# Editing a nanobody against the Exosporium leader peptide

The target, Exosporium leader peptide from Bacillales: MAVMMDAITTGIFQVPANNSGGQNDVINILLENPSSKKLTAYLLIEYSTIIDYGVNSPVTPLDPFKITVDAHSTRIHGLSAAFPGSLTDSLYRFLFWGDIDLQEDEEKLSVTILAGTYSTPPSPSPSPKLSFGDASVLFRHENFVKARIQKKEKSEALQCNSITVLKI

The starting nanobody, numbered sequentially along its chain: QVQLQESGGGLVQAGGSLRLSCAASGSTSDINSTDWDRQAPGKQRELVATISNDGSTLYADSVKGRFTISRDNAKNTVYLQMNSLKPEDTAVYYCNAKVFIGPLDYILYWGQGTQVTVSS

Modelled complex:
Amino acid sequence: MAVMMDAITTGIFQVPANNSGGQNDVINILLENPSSKKLTAYLLIEYSTIIDYGVNSPVTPLDPFKITVDAHSTRIHGLSAAFPGSLTDSLYRFLFWGDIDLQEDEEKLSVTILAGTYSTPPSPSPSPKLSFGDASVLFRHENFVKARIQKKEKSEALQCNSITVLKI
Amino acid sequence: QVQLQESGGGLVQAGGSLRLSCAASGSTSDINSTDWDRQAPGKQRELVATISNDGSTLYADSVKGRFTISRDNAKNTVYLQMNSLKPEDTAVYYCNAKVFIGPLDYILYWGQGTQVTVSS
Repeated sequence: MAVMMDAITTGIFQVPANNSGGQNDVINILLENPSSKKLTAYLLIEYSTIIDYGVNSPVTPLDPFKITVDAHSTRIHGLSAAFPGSLTDSLYRFLFWGDIDLQEDEEKLSVTILAGTYSTPPSPSPSPKLSFGDASVLFRHENFVKARIQKKEKSEALQCNSITVLKI
Repeated sequence: QVQLQESGGGLVQAGGSLRLSCAASGSTSDINSTDWDRQAPGKQRELVATISNDGSTLYADSVKGRFTISRDNAKNTVYLQMNSLKPEDTAVYYCNAKVFIGPLDYILYWGQGTQVTVSS
């Protein structure tokens, strides 16, 4: 039995080179919770190692990430170069659902996606503190569009069946 | 799990001093570092000072020699002593605490901010 769920999505993208001409090696997903309650987003990442926007859409799903965000906090979830595919040589599609949708209100999460480079943290905290620089904004919350996801009956695995553009 | 409350803001004449406090509650032993940021109207938010759990500190160039960040572990409170205040220091000051979950995964807790106004 298939279950359809509403989600928001980046659509298909490729991570650009950094401002220094090298590869970005970290993607930061920032989930901001302005509410007084712990909120949860689920993230599905699909990718393709073949750069062909017309034929080879991101179709290889990873297991979904469950990301909780405490009240009045921002969760920064980093994805490194060890992430499947090369960050700059793959196509991606990120999909979110849960306490996150296209409407920005005080009871829902907002999302921003950045790409940048990881470096040794400066003083005063050398480790495990992240040092994230040379960053570019890939997506702000308002850049997301509506999508629908089909749950496969047996595995809870999710795949995107369609993307519906809601803005304009 | 971490709640932050700023206090100590207000109106002060140029050349004066203020001490801001950031009281932390909840899972305060998990805090790896605490920052003071500020944002003036129409300006980008900027880092003012950082103190890590090992006591190391960093300051923005614009405040070096005038501002001091410190911690009282018994009170779970981080202070920002601001001396020789200038009108350009006028801003909302925010306290932020950083908790690392893993090498690339962390939580930033933020307070509501406290207004500092420096009159000429």

Nothing here is measured in a lab: all structures and outcomes are computed predictions.

## Step 1: Gly102→Glu

Would Gly102→Glu be worth keeping for binding?

Prediction: Not especially; binding barely changes. Neither residue at this position in the binder's CDR3 loop makes lasting contact with the target. The starting design remains the parent sequence.

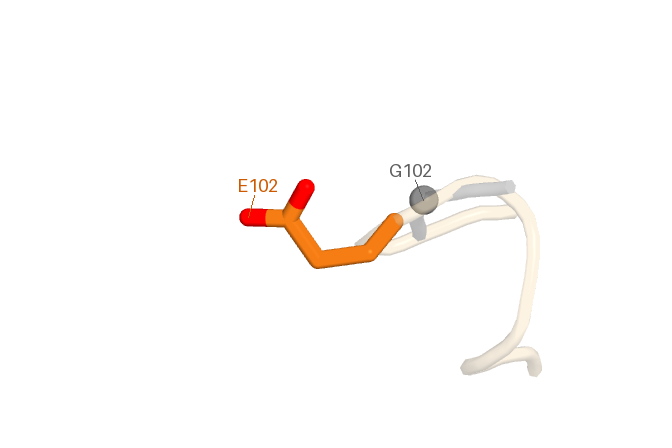
Gly102→Glu, with no target residue near enough to draw; close-ups show old side chains in gray, new ones in orange and target residues in blue. Throughout, dashed lines are the polar contacts of just the one model drawn; the text counts only contacts that most of the models share.

## Step 2: Ser33→Arg

Is the Ser33→Arg variant predicted to bind more strongly?

Prediction: No, it appears far weaker and is dropped. Ser33, in the binder's CDR1, has no steady target contact, yet with arginine the complex cannot be placed reliably. Bulk or charge may be responsible, but the contacts cannot say.

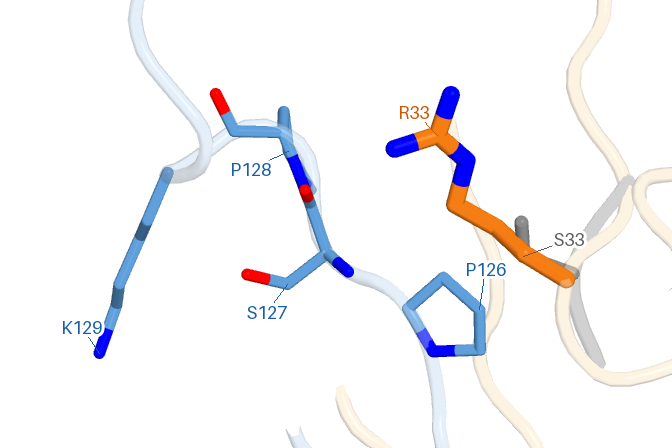
Ser33→Arg, with target Pro126, Ser127, Pro128 and Lys129.

## Step 3: Ser56→Leu, Phe100→Met, Ile107→Gln

What are Ser56→Leu, Phe100→Met and Ile107→Gln likely to do to binding?

Prediction: Likely enhance it, so this becomes the parent sequence. In CDR2, Leu56 reaches target Pro126, where serine had no firm contact. In CDR3, Gln107 still rests against target Arg75 and adds a hydrogen bond to target Ser73. These gains may outweigh the loss of Phe100's contacts with target Pro128 and Lys129, and of some packing by the binder's framework Trp110.

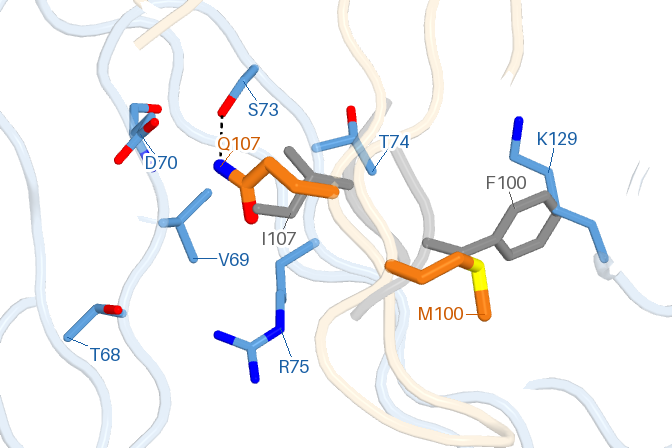
Ile107→Gln and Phe100→Met, with target Asp70, Ser73, Arg75 and Lys129.

## Step 4: Leu56→Ile, Ile101→Leu, Leu108→Ile

Is the variant with Leu56→Ile, Ile101→Leu and Leu108→Ile expected to bind more strongly or weakly than the parent sequence?

Prediction: More strongly, and all three carry forward. Ile56 extends its reach from target Pro126 to Pro124 and Ser125. Leu101 still meets target Arg75, while Ile108 keeps the backbone hydrogen bond to target Thr74 and the packing against Ile76. The binder's Trp110 gains a backbone bond to target His72. These swaps change only shape, suggesting a closer fit.

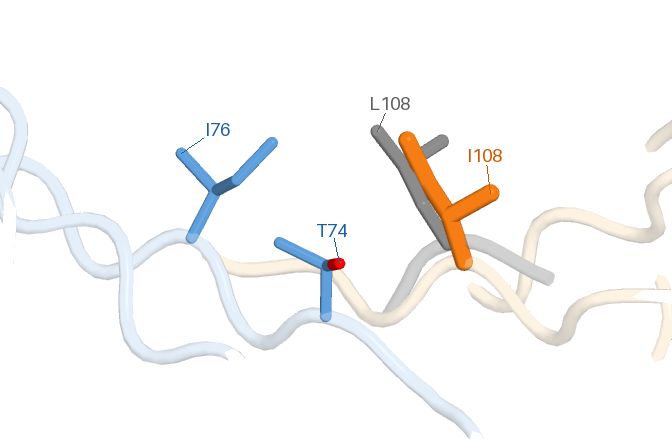
Leu108→Ile, with target Thr74 and Ile76.

## Step 5: Leu58→Ile, Asp105→Glu, Gln107→Ile

Are Leu58→Ile, Asp105→Glu and Gln107→Ile expected to raise or lower affinity?

Prediction: Neither, so the parent sequence stays. CDR2's Ile58 retains contact with target Pro126. The longer Glu105 keeps the salt bridge to target Arg75 and adds a hydrogen bond to His77, but Ile107 gives up glutamine's contacts with target Asp70 and Ser73. Gain and loss may cancel.

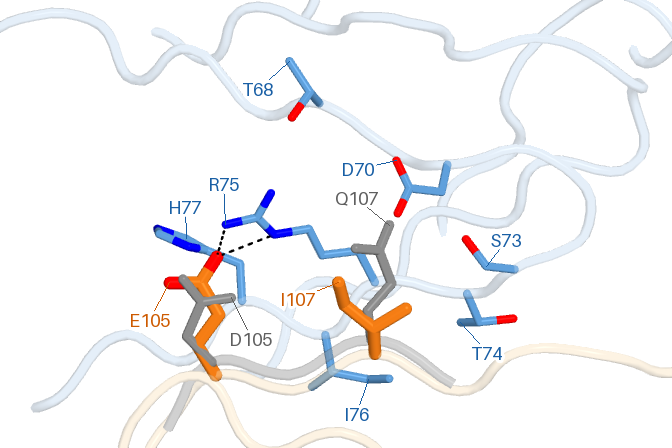
Gln107→Ile and Asp105→Glu, with target Asp70, Ser73, Arg75 and His77.

## Step 6: Ile51→Tyr, Gln107→Asn, Tyr109→Thr

Would adopting Ile51→Tyr, Gln107→Asn and Tyr109→Thr help binding?

Prediction: No, binding declines, and they are discarded. Binder position 51 has no steady contact either way. Gln107 and Tyr109 both hydrogen-bond to target Asp70 and lie against Ser73, whereas their shorter replacements only graze the target. They probably lack the reach.

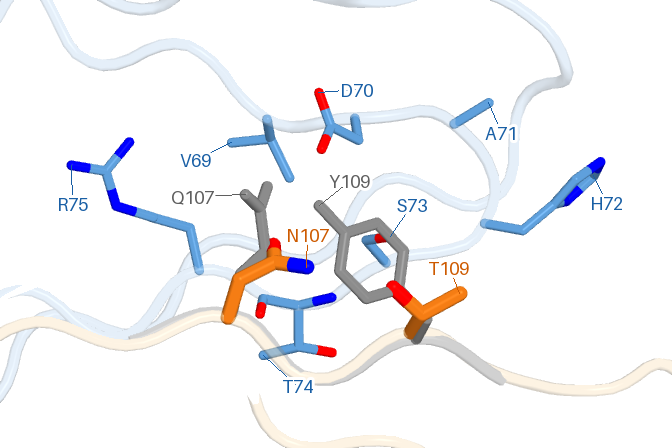
Gln107→Asn and Tyr109→Thr, with target Asp70, His72, Ser73 and Arg75.

## Step 7: Leu101→Ile, Pro103→Arg, Leu104→Asp

Is the variant with Leu101→Ile, Pro103→Arg and Leu104→Asp predicted to bind more tightly?

Prediction: No, it appears weaker and is set aside. Ile101 still touches target Arg75, and binder position 103 only brushes the target either way. Asp104 keeps the backbone bond to target Gly78 and hydrogen-bonds to Ser80, but loses leucine's packing against Ser80 and Tyr118. A charged group may be a poor substitute for that nonpolar cover.

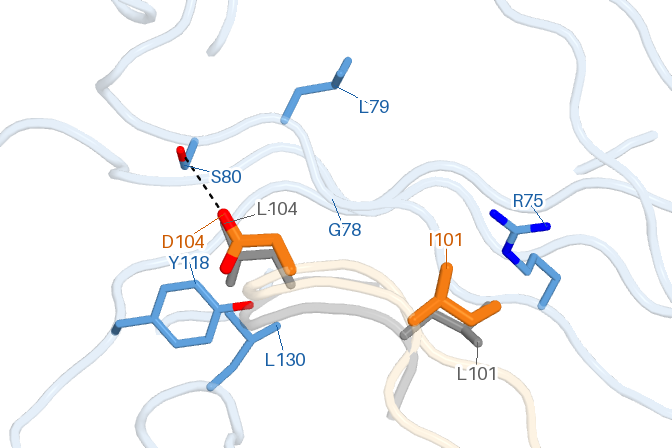
Leu104→Asp and Leu101→Ile, with target Arg75, Gly78, Ser80 and Tyr118.

## Step 8: Met100→Phe, Tyr106→Phe, Ile108→Lys

How are Met100→Phe, Tyr106→Phe and Ile108→Lys likely to affect binding?

Prediction: Likely diminish it greatly, so the parent sequence stands. No dependable binding arrangement emerges. In the parent sequence, Met100 touches target Pro128, while Tyr106 and Ile108 both press against target Ile76. Lysine's charge beside that hydrophobic residue is a plausible cause, though this step does not isolate it.

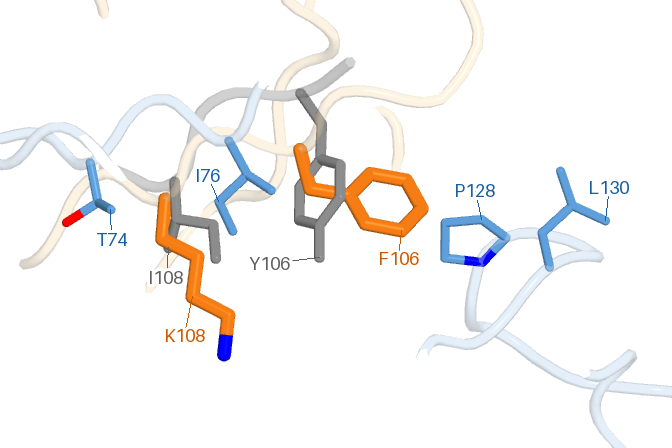
Tyr106→Phe and Ile108→Lys laid onto the earlier design's pose, with target Thr74 and Ile76.

## Step 9: Ser52→Asp, Asp105→Arg, Tyr106→Phe

Do Ser52→Asp, Asp105→Arg and Tyr106→Phe make a stronger or weaker predicted binder?

Prediction: Much weaker, and none is kept. The nanobody docks differently: its residue 52 moves from target Pro126 to Phe83, and its residue 106 from target Ile76 to Gly78, Leu79 and Ser80. The salt bridge to target Arg75 disappears, and repulsion from Arg105 could explain the shift. Phe106 is shared with step 8, however, so it may contribute too.

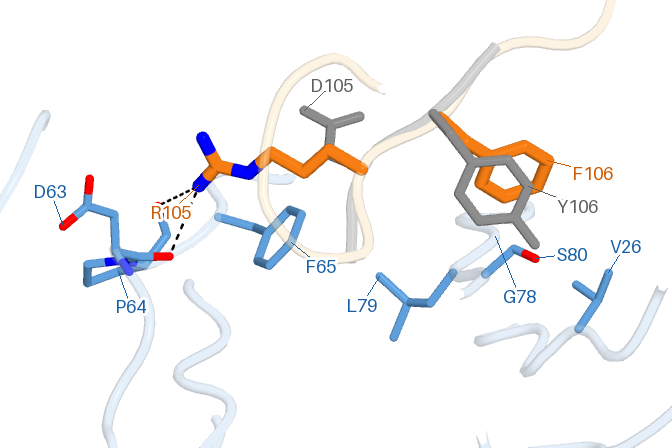
Tyr106→Phe and Asp105→Arg, with the old binder laid onto the new pose beside target Gly78, Leu79 and Ser80.

## Step 10: Met100→Gln

Is Met100→Gln expected to enhance or reduce affinity?

Prediction: Enhance it, and the variant becomes the parent sequence. Methionine rests on target Pro128, while the more polar glutamine hardly reaches it. The contacts do not explain the gain.

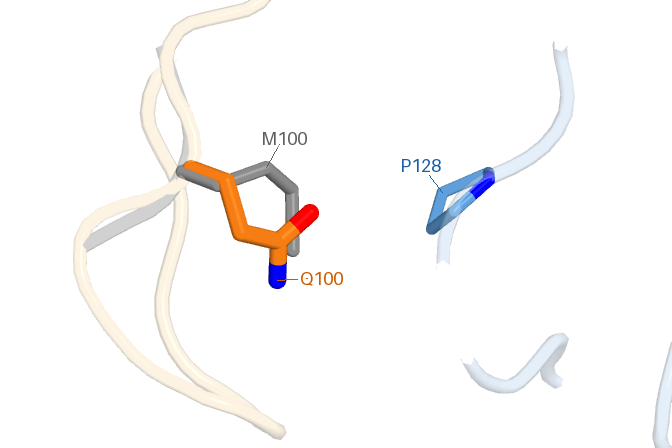
Met100→Gln, with target Pro128.

## Step 11: Ile56→Ser

Would Ile56→Ser be worth adopting for binding?

Prediction: No, binding declines, so Ile56 stays. Serine keeps contact with target Pro126 but loses Pro124 and Ser125. This lone edit suggests that the proline-rich loop favors a larger nonpolar partner, whose carbons can lie against its rings.

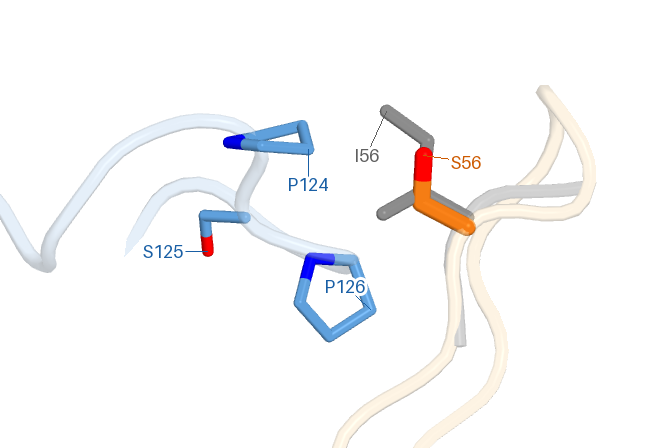
Ile56→Ser, with target Pro124, Ser125 and Pro126.

## Step 12: Thr50→Leu, Leu101→Asp, Gln107→Leu

Is the variant with Thr50→Leu, Leu101→Asp and Gln107→Leu predicted to bind more strongly?

Prediction: No, it appears weaker and is not retained. CDR2's Leu50 still touches target Pro126, and Asp101 trades packing against target Arg75 for a salt bridge. Leu107 meets target Val69 and Arg75 but loses the hydrogen bonds to Asp70 and Ser73. The new charge pair may gain little, since the binder's Asp105 already engages that arginine.

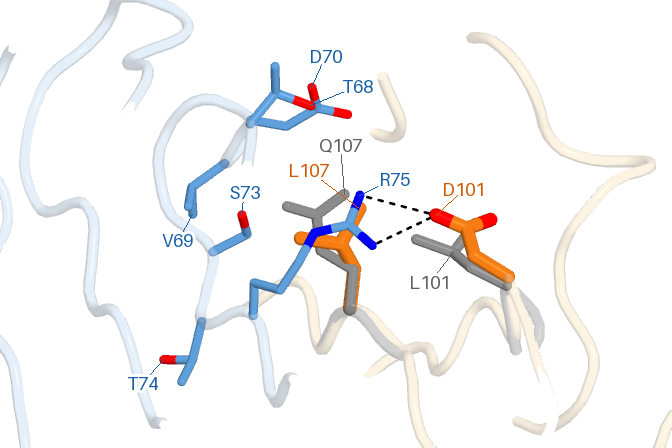
Gln107→Leu and Leu101→Asp, with target Val69, Asp70, Ser73 and Arg75.

## Step 13: Ile108→Thr

What is Ile108→Thr likely to do to binding?

Prediction: Likely diminish it, so Ile108 remains. The smaller, polar threonine preserves the backbone bond to target Thr74 but no longer packs against Ile76. That lost hydrophobic contact probably matters, even though the binder's Asp105 gains a hydrogen bond to target His77.

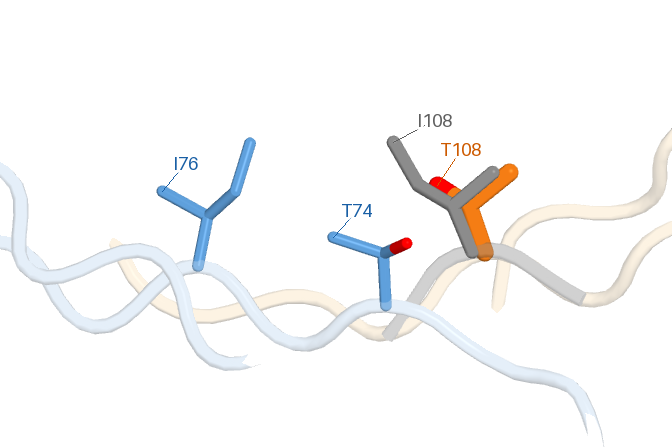
Ile108→Thr, with target Thr74 and Ile76.

## Step 14: Ser52→Thr, Leu101→Ala, Tyr109→Gly

With Ser52→Thr, Leu101→Ala and Tyr109→Gly, is predicted binding stronger or weaker?

Prediction: Far weaker, and the edits are dropped. Thr52 loses target Pro126, Ala101 scarcely reaches target Arg75, and Gly109 has no side chain to bond with target Asp70. The binder's Ile56 and Gln107 also shed contacts. Thinning several parts of the interface at once probably explains the large decline.

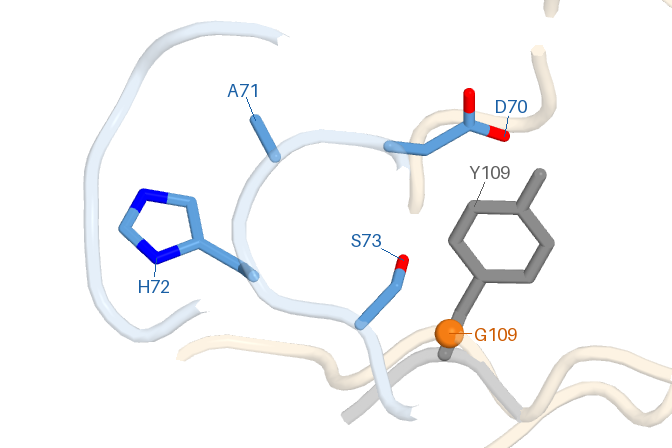
Tyr109→Gly, with target Asp70, Ala71, His72 and Ser73.

## Step 15: Ile56→Phe, Thr57→Leu, Tyr106→Arg

Are Ile56→Phe, Thr57→Leu and Tyr106→Arg expected to increase or reduce affinity?

Prediction: Reduce it, leaving the parent sequence unchanged. Arg106 keeps tyrosine's contacts with target Ile76 and adds a hydrogen bond to Tyr118. But Phe56 touches only target Pro126, and binder residues 50, 52 and 58 lose that proline, as does the marginal position 57. The bulkier residues may unseat CDR2.

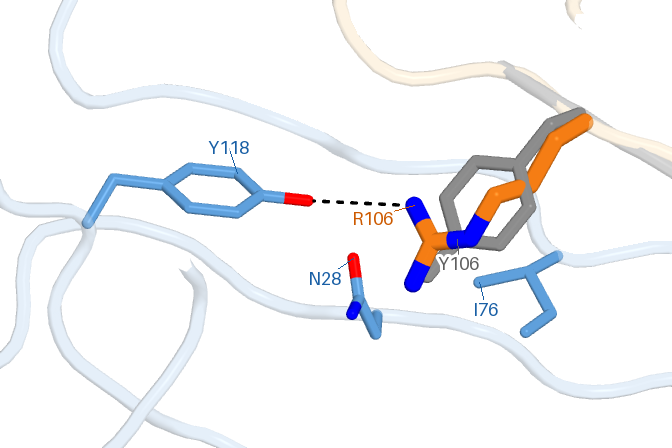
Tyr106→Arg, with target Asn28, Ile76 and Tyr118.

## What does this target want from a binder?

The best design overall comes from step 10: QVQLQESGGGLVQAGGSLRLSCAASGSTSDINSTDWDRQAPGKQRELVATISNDGITLYADSVKGRFTISRDNAKNTVYLQMNSLKPEDTAVYYCNAKVQLGPLDYQIYWGQGTQVTVSS

It carries Ser56→Ile, Phe100→Gln, Ile101→Leu, Ile107→Gln and Leu108→Ile. It is predicted to bind far better than the starting design, with moderate confidence in the modelled interface.

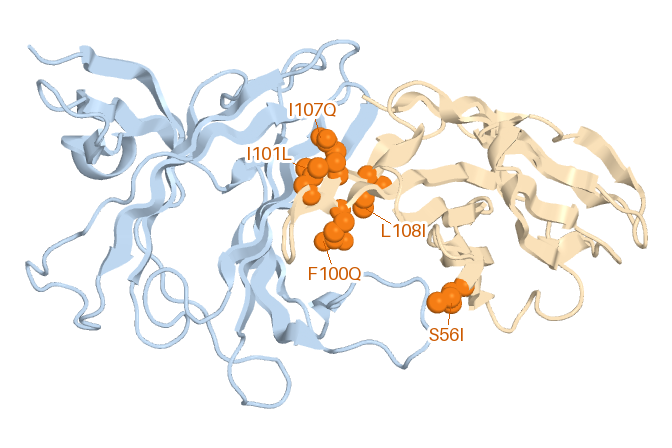
The final complex, with the target pale blue, the binder pale orange and side chains that differ from the start as orange spheres.

The predictions favor a binder strand paired with the target's, with binder residues 104, 106, 108 and 110 making backbone hydrogen bonds to target Gly78, Ile76, Thr74 and His72. They also favor isoleucine at binder position 108 against target Ile76 and at 56 against Pro124 to Pro126, and glutamine over methionine at 100. Each of these three preferences rests on a single edit.

Combined edits give softer support for the binder's nonpolar Leu104 near target Tyr118, an acid at 105 facing target Arg75, and Tyr109 reaching target Asp70. The binder's Gln107 bonds to target Asp70 and Ser73, although isoleucine is tolerated there alongside other edits.

The predictions argue against arginine at binder position 33, small polar residues at 56 or 108 and, less certainly, positive charge at 105 or 108 and shorter side chains at 109. An added hydrogen bond or salt bridge does not reliably make up for lost packing.